Nanobody design against a bacterial transcriptional regulator

The site on this bacterial transcriptional regulator posed a problem of mixed chemistry. Its helices and loops presented tyrosine rings and other greasy side chains alongside acidic and basic groups, so a binder had to cover nonpolar surface without burying polar groups unpaired. The binding effects described here all came from structure prediction, as did the structures, and none was measured in a laboratory.

Target sequence: MGFVSKEKFAVEVGKRIKKYREEAGMSQEELAHKCEMYRTYIGHLENGRYSPSAYILMKIAKSLKTPIQNLYP

Starting nanobody: QVQLVETGGGLVQAGGSLRLSCAASGNISSFSVMGWFRQAPGKQRELVAAIFSDGDTDYADSVKGRFTISRDNTKGSVYLQMNSLKPEDTAVYYCAASYNFYSPSDIDYWGRGTQVTVSS

Computed backbone of the complex, before any changes:
């Protein structure tokens, strides 16, 4: 049994963060402010550069007002 | 032990400019981010501008287009060019540095601060 690569996981999580941020009508800067994160970090996450920790995903999901499972592939 | 020392604050008329400098006593290449925060009387300290080790920058919305952060890795210095200053920019400005690159709420080192006062 194989797991999805870290790289593919990060890309898919980033797409979902972007999808739900745009559906909420938020800029990257607005999301970053709500999450207490830098705007550049949000941008890197959306571009699939990093696999965020579970804690980071929890903060993002809460700030987007979406269930955390929506951010997981 | 890292020390951060700010210079360049002072009194300036609205519409004027100031340039803040921050000298670090350690190797700044080890920090993921350096930046400037400010605190006005009765308000919480807020991020003004940050510069990351890869050259990316972040700015508070209230200063975009007016302020520019830059750094000189050979001198271990970070700078804030402040143009088109407004009375609302009046605050103590703090240099900051951190090893984490994701949250401005988790800063490892702070400078002592330099006062910037913008008169109308």
């Amino acid at each position: 049994m194989g797991f999805v690569s870290k790289e593919k996981f990060a890309v898919e999580v980033g797409k979902r963060i972007k999808k739900y941020r745009e559906e909420a009508g938020m800029s990257q800067e607005e999301l970053a402010h709500k999450c207490e994160m830098y705007r550049t970090y949000i941008g890197h996450l959306e571009n699939g550069r990093y696999s965020p920790s579970a804690y980071i995903l929890m903060k993002i999901a809460k700030s987007l007002k979406t269930p955390i499972q929506n951010l997981y592939p | 032990q890292v020390q951060l020392v700010e210079t360049g604050g002072g009194l300036v008329q609205a519409g004027g400019s100031l340039r803040l400098s921050c000298a670090a006593s350690g190797n700044i290449s080890s920090f993921s981010v350096m930046g400037w925060f400010r605190q006005a009387p009765g308000k919480q300290r807020e991020l003004v501008a940050a510069i990351f080790s890869d050259g990316d920058t972040d700015y508070a919305d209230s200063v975009k287009g007016r302020f520019t952060i830059s750094r000189d890795n050979t001198k271990g210095s970070v700078y804030l060019q402040m143009n088109s200053l407004k009375p609302e920019d009046t605050a103590v400005y703090y240099c900051a540095a951190s090893y984490n690159f994701y949250s401005p709420s988790d800063i490892d080192y702070w400078g002592r601060g330099t006062q910037v006062t913008v008169s109308s």

Residues were numbered sequentially along each chain, with no antibody scheme. In the starting model, binder V33, L47, A50, F52 and P104 surrounded target Y38. Binder D56 and D58 in CDR2 met target R39, T40 and H44, while CDR3 reached Y41, Y50 and I56. Each variant was compared with the parent sequence, meaning the best design up to that point.

The binder was first altered by D to T at position 54 and S to Q at position 103. Its predicted grip was thereby loosened. In CDR2, D54 had only grazed target H44, and T54 found no steady partner. In CDR3, the longer Q103 traded serine's hydrogen bond to the target E36 backbone for one to K59. The exchange apparently did not pay, and the parent sequence stayed.

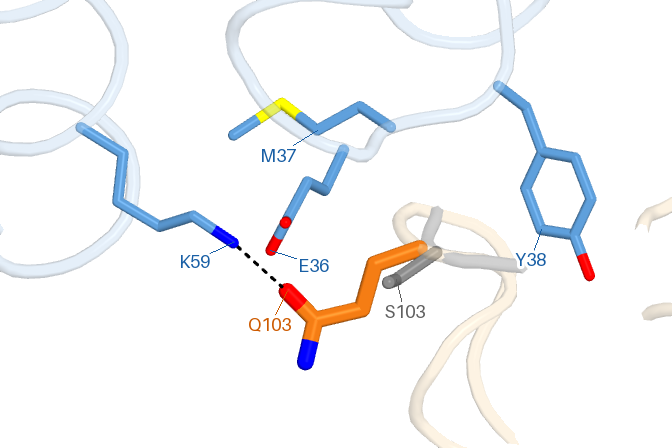
S to Q at position 103 is shown near target E36, M37, Y38 and K59, with the old side chain gray, the new one orange and the target blue. Each close-up shows one of several predicted models, with close polar atoms joined by dashes; the discussion ignores those that don't recur across predictions.

The variant with D to E at position 56 and I to L at position 107 was predicted to bind worse. Binder D56 had rested on target T40 and hydrogen-bonded to H44, while I107 in CDR3 had hardly reached Y38. The variant could not be placed reliably. Glutamate kept the charge, but its extra methylene may have carried the carboxylate past the histidine.

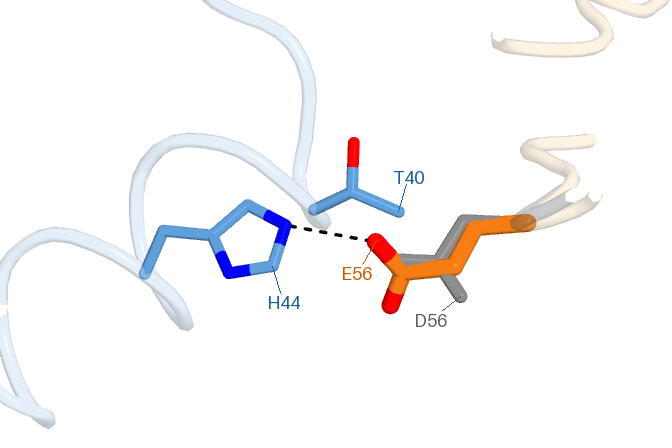
D to E at position 56 is shown with target T40 and H44.

When V to I at position 33 and D to T at position 56 were introduced, the modelled complex was weaker. Binder V33 in CDR1 had lain against target Y38, where a larger side chain might crowd the ring, and threonine removed the carboxylate that had bonded to H44. With no trustworthy pose, either explanation remained possible.

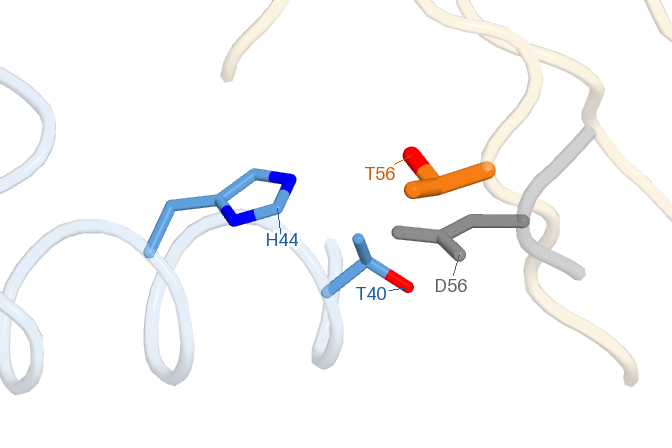
D to T at position 56 is shown with target T40 and H44.

F to K at position 52 was evaluated with I to L at position 107, and the result was a far looser predicted binder. The F52 ring in CDR2 had covered target Y38 and T40. No dependable pose emerged, but a flexible, charged lysine was plausibly a poor substitute for that flat nonpolar surface. The leucine's share could not be separated.

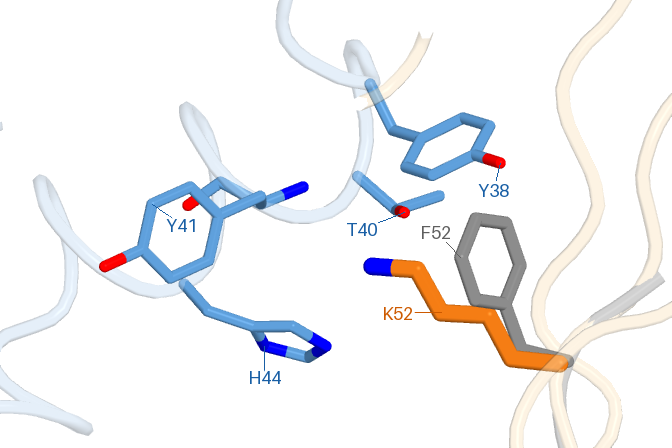
F to K at position 52 is overlaid on the parent's pose near target Y38, T40, Y41 and H44.

Next came S to I at position 103 with P to R at position 104, computed to be looser than the parent sequence. Binder S103 had bonded to the target E36 backbone, and P104 had nestled against M37 and Y38. Isoleucine lacked a hydroxyl, and arginine replaced a rigid nonpolar ring with a long cation. Either might have unsettled CDR3, though the new pose was too uncertain to tell.

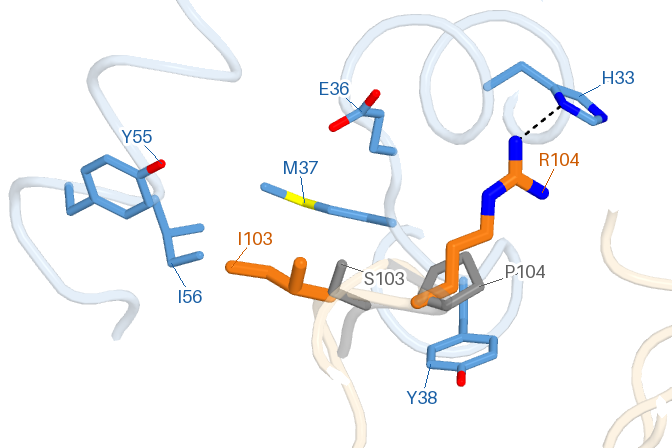
S to I at position 103 and P to R at position 104 are shown near target E36, M37, Y38 and I56.

The binder was then altered by V to P at position 33 and D to N at position 58, which loosened its predicted grip. P33 still touched target Y38. Binder D58 had hydrogen-bonded to the backbone of target R39 and T40 and formed a salt bridge with R39. Neutral N58 bonded to T40 and leaned on Y38 but lost its links to R39, suggesting that an amide only partly replaced the carboxylate.

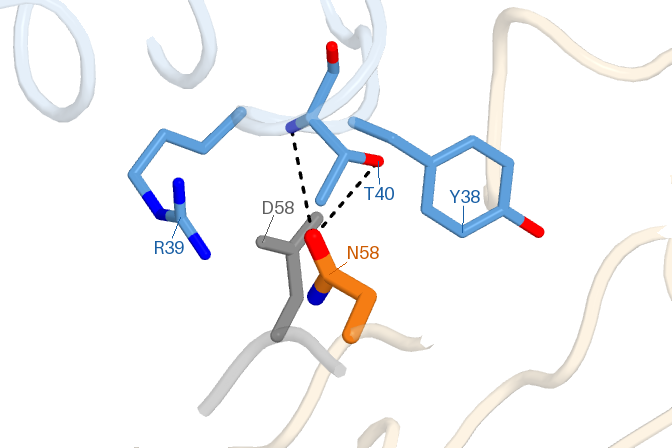
D to N at position 58 is shown with target Y38, R39 and T40.

The variant with D to L at position 58 and Y to W at position 102 was expected to bind far worse. Its placement was unresolved. Leucine could accept none of the hydrogen bonds that binder D58 had received from the target backbone. Binder Y102 had made a backbone-to-backbone hydrogen bond with target Y38 and packed against Y41 and I56, where tryptophan may have been too bulky.

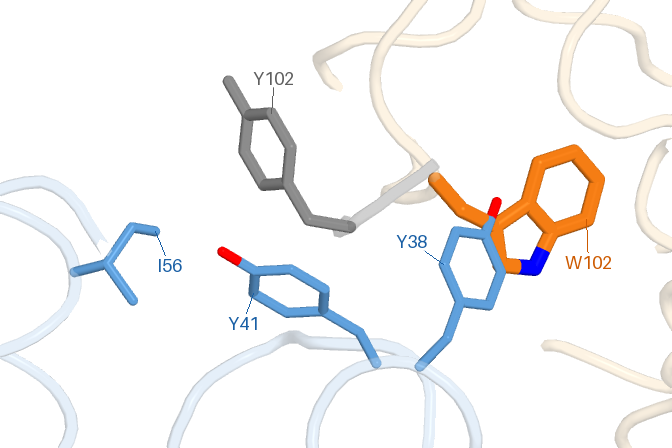
Y to W at position 102 is overlaid on the parent's pose near target Y38, Y41 and I56.

When D to P at position 58 and F to Y at position 101 were introduced, the predicted complex was much weaker. Proline removed the carboxylate facing target R39 and T40 and could have distorted the binder's strand. Tyrosine added a hydroxyl to the ring that had lain against target Y41 and Y50. The model settled on no convincing arrangement, so the individual effects were unknown.

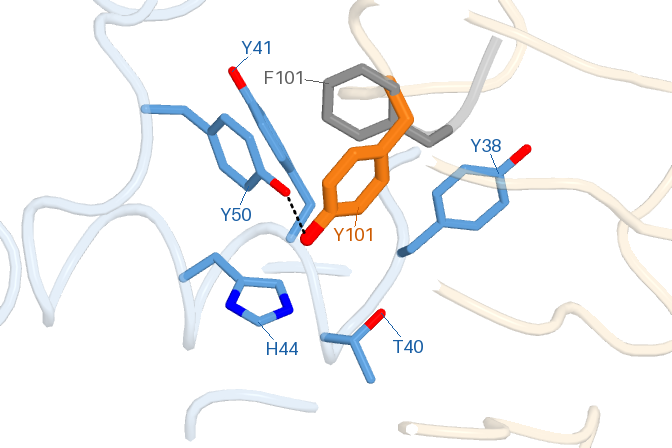
F to Y at position 101 is shown near target Y38, Y41 and Y50.

F to L at position 52 was evaluated with S to A at position 105, giving a looser predicted binder. L52 lost phenylalanine's packing on target Y38 and only brushed T40 and H44. Position 105 in CDR3 skimmed target E36 both before and after. The likelier cause was therefore the missing ring, which a smaller hydrophobic side chain did not replace.

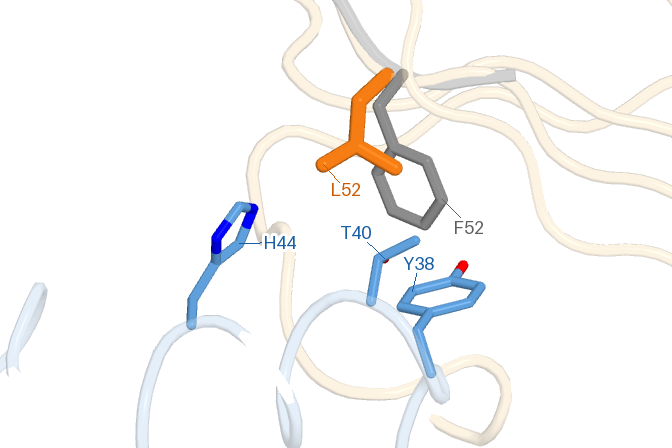
F to L at position 52 is shown with target Y38, T40 and H44.

Next came Y to E at position 102 with I to T at position 107, computed to be tighter than the parent sequence. E102 kept the backbone bond to target Y38 and the packing on Y41 and I56, so these did not require a ring. T107 remained at the fringe of Y38, and binder D54 gained a hydrogen bond to target H44. Such similar contacts did not fully explain the gain. Both mutations entered the parent sequence.

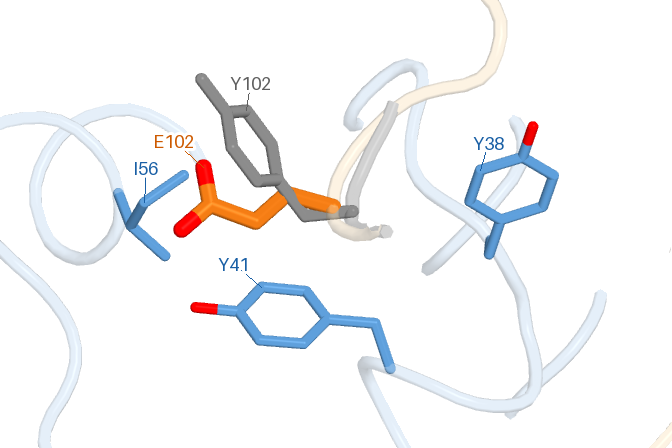
Y to E at position 102 is shown with target Y38, Y41 and I56.

This parent was altered by D to S at position 58 and S to V at position 103, and its predicted grip was greatly loosened. Serine was probably too short, besides being uncharged, to reproduce the bonds of binder D58 to target R39 and T40. Valine could not make the side-chain bond to the target E36 backbone. No reliable pose was available to check either inference.

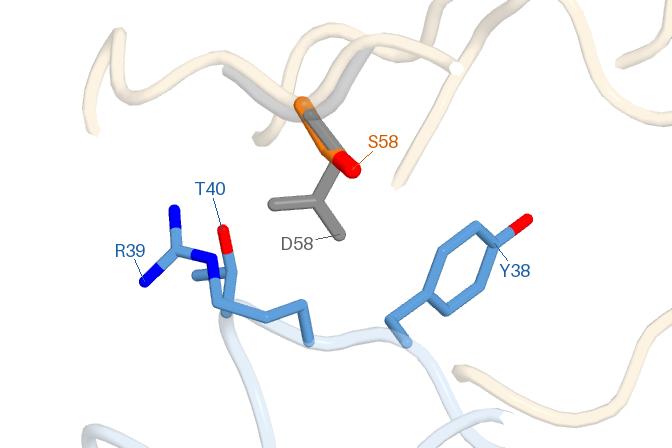
D to S at position 58 is overlaid on the parent's pose near target Y38, R39 and T40.

The variant with D to E at position 58 and S to Y at position 105 was predicted to bind better. E58 kept the hydrogen bonds to target T40 and the R39 backbone and added packing on Y38, although the R39 salt bridge disappeared. Y105 lay against target E36, which serine had scarcely reached. The added packing may have outweighed the losses, which included the binder D54 bond to target H44 and the binder K64 salt bridge to target E29. Both mutations were carried forward.

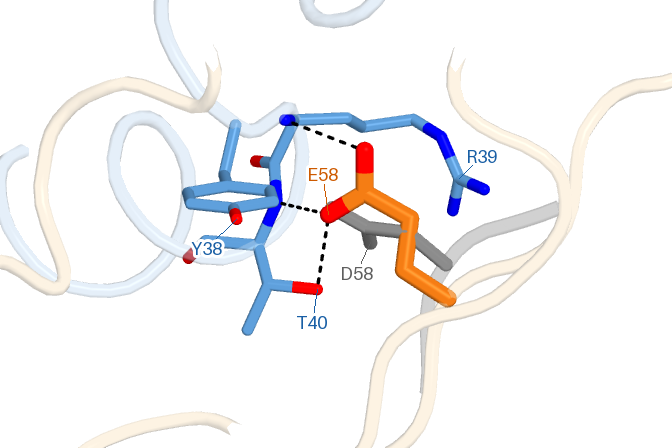
D to E at position 58 is shown with target Y38, R39 and T40.

When F to P at position 101 and S to K at position 103 were introduced, the modelled complex was far weaker. P101 still touched target Y41 and Y50, but K103 gave up the E36 bond and put a positive charge beside target K59, a likely source of repulsion. Binder Y105 also left E36. New links from binder D54 to target H44 and R49, and from binder E102 to target Y41, did not compensate.

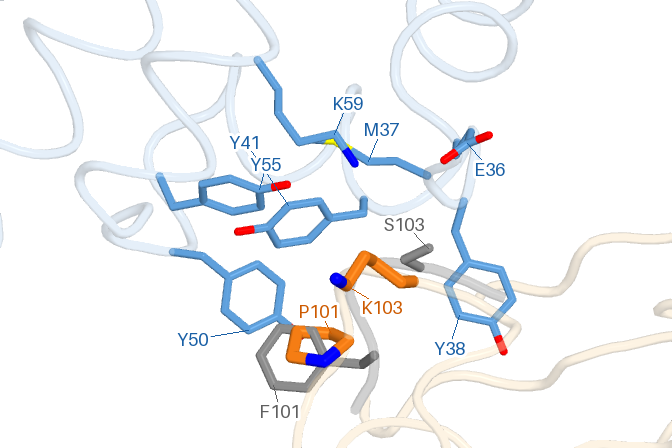
F to P at position 101 and S to K at position 103 are shown near target E36, Y41, Y50 and K59.

N to M at position 100 was evaluated with S to N at position 103, yielding a much looser predicted binder. N100 in CDR3 had made only glancing contact with target Y38. Asparagine at 103 was still polar, but perhaps ill-shaped for serine's bond to the target E36 backbone. The variant had no credible pose, and the old contacts did not explain so large a drop.

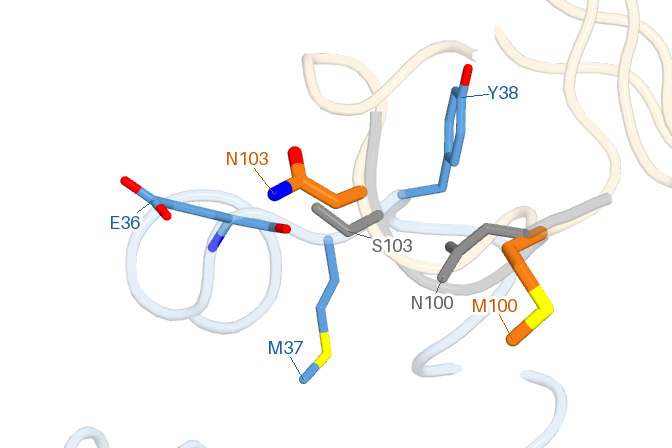
N to M at position 100 and S to N at position 103 are shown near target E36, M37 and Y38.

Next came Y to F at position 59 with S to G at position 103, computed to be looser than the parent sequence. Neither residue at binder position 59 held a steady target contact. G103 lost the bond to target E36 and may have made CDR3 more flexible. Binder A50 also slipped off target Y38, while binder D54 gained a salt bridge to target R49.

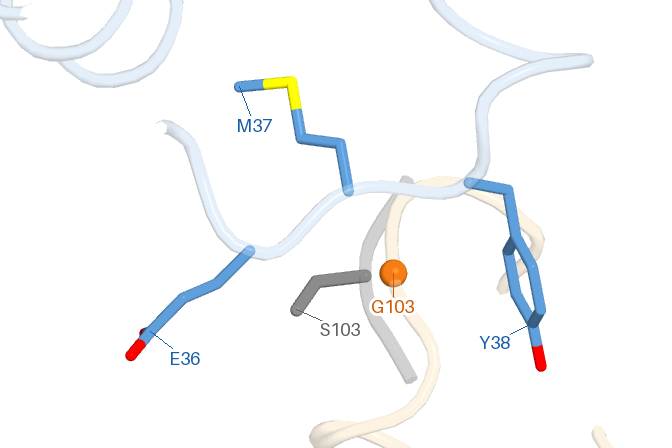
S to G at position 103 is shown with target E36, M37 and Y38.

The binder was again altered by D to T at position 54 and S to Q at position 103. Its predicted grip was thereby tightened. As before, T54 had no steady partner and Q103 exchanged the target E36 bond for one to K59. This time Q103 also packed on target I56, and binder P104 gained contact with E36. The mutations acquired since the first attempt, including the neighbouring E102 and Y105, may have let the loop seat differently. The pair joined the parent sequence.

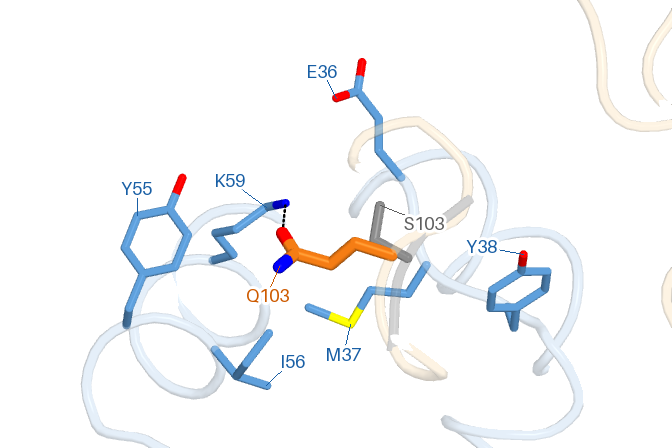
S to Q at position 103 is shown near target E36, Y55, I56 and K59.

The variant with T to H at position 57 and E to L at position 102 was expected to bind far worse. Position 57 in CDR2 stayed marginal to target R39 and T40, and L102 kept glutamate's contacts with Y38, Y41 and I56. However, binder Q103 lost both I56 and K59, and P104 lost E36. This hinted that E102 helped position its neighbours, though the histidine could have contributed.

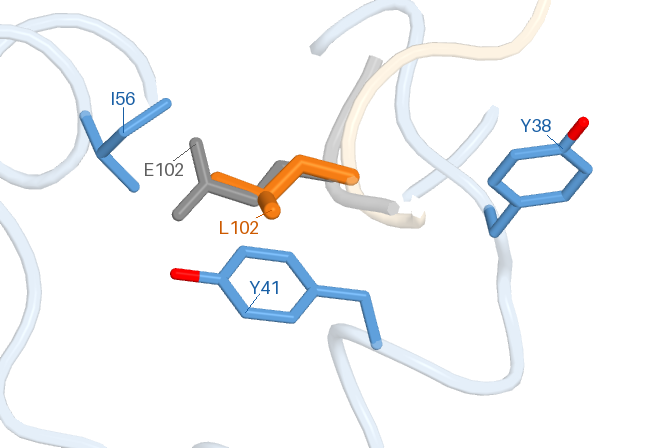
E to L at position 102 is shown with target Y38, Y41 and I56.

The best design overall carried T54, E58, E102, Q103, Y105 and T107. It was predicted to bind far better than the starting nanobody, with moderate confidence in the modelled interface.

Final sequence: QVQLVETGGGLVQAGGSLRLSCAASGNISSFSVMGWFRQAPGKQRELVAAIFSTGDTEYADSVKGRFTISRDNTKGSVYLQMNSLKPEDTAVYYCAASYNFEQPYDTDYWGRGTQVTVSS

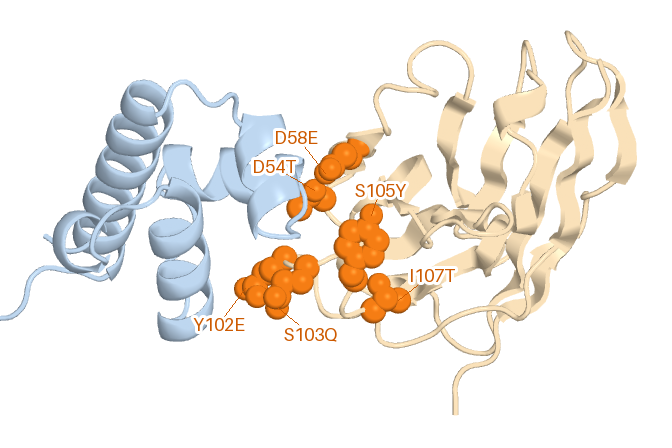
The final complex is shown with the target pale blue, the binder pale orange and side chains that differ from the start as orange spheres.

The predictions favored a nonpolar cradle for target Y38, built from binder V33, L47, A50, P104 and an aromatic F52. They favored carboxylates in CDR2, with aspartate at 56 for target H44 and glutamate or aspartate at 58 for the R39 and T40 backbone. In CDR3 they favored F101 against target Y41 and Y50, E102 against Y41 and I56, Y105 on E36, and Q103 reaching K59, though that glutamine was favored only in the later background. They disfavored variants with a neutral residue at 58, no ring at 52, leucine or tryptophan at 102, or a positive charge near target K59. Because every mutation came in a pair, these preferences were inferences about combinations, and one pair reversed its predicted effect when the rest of the binder changed.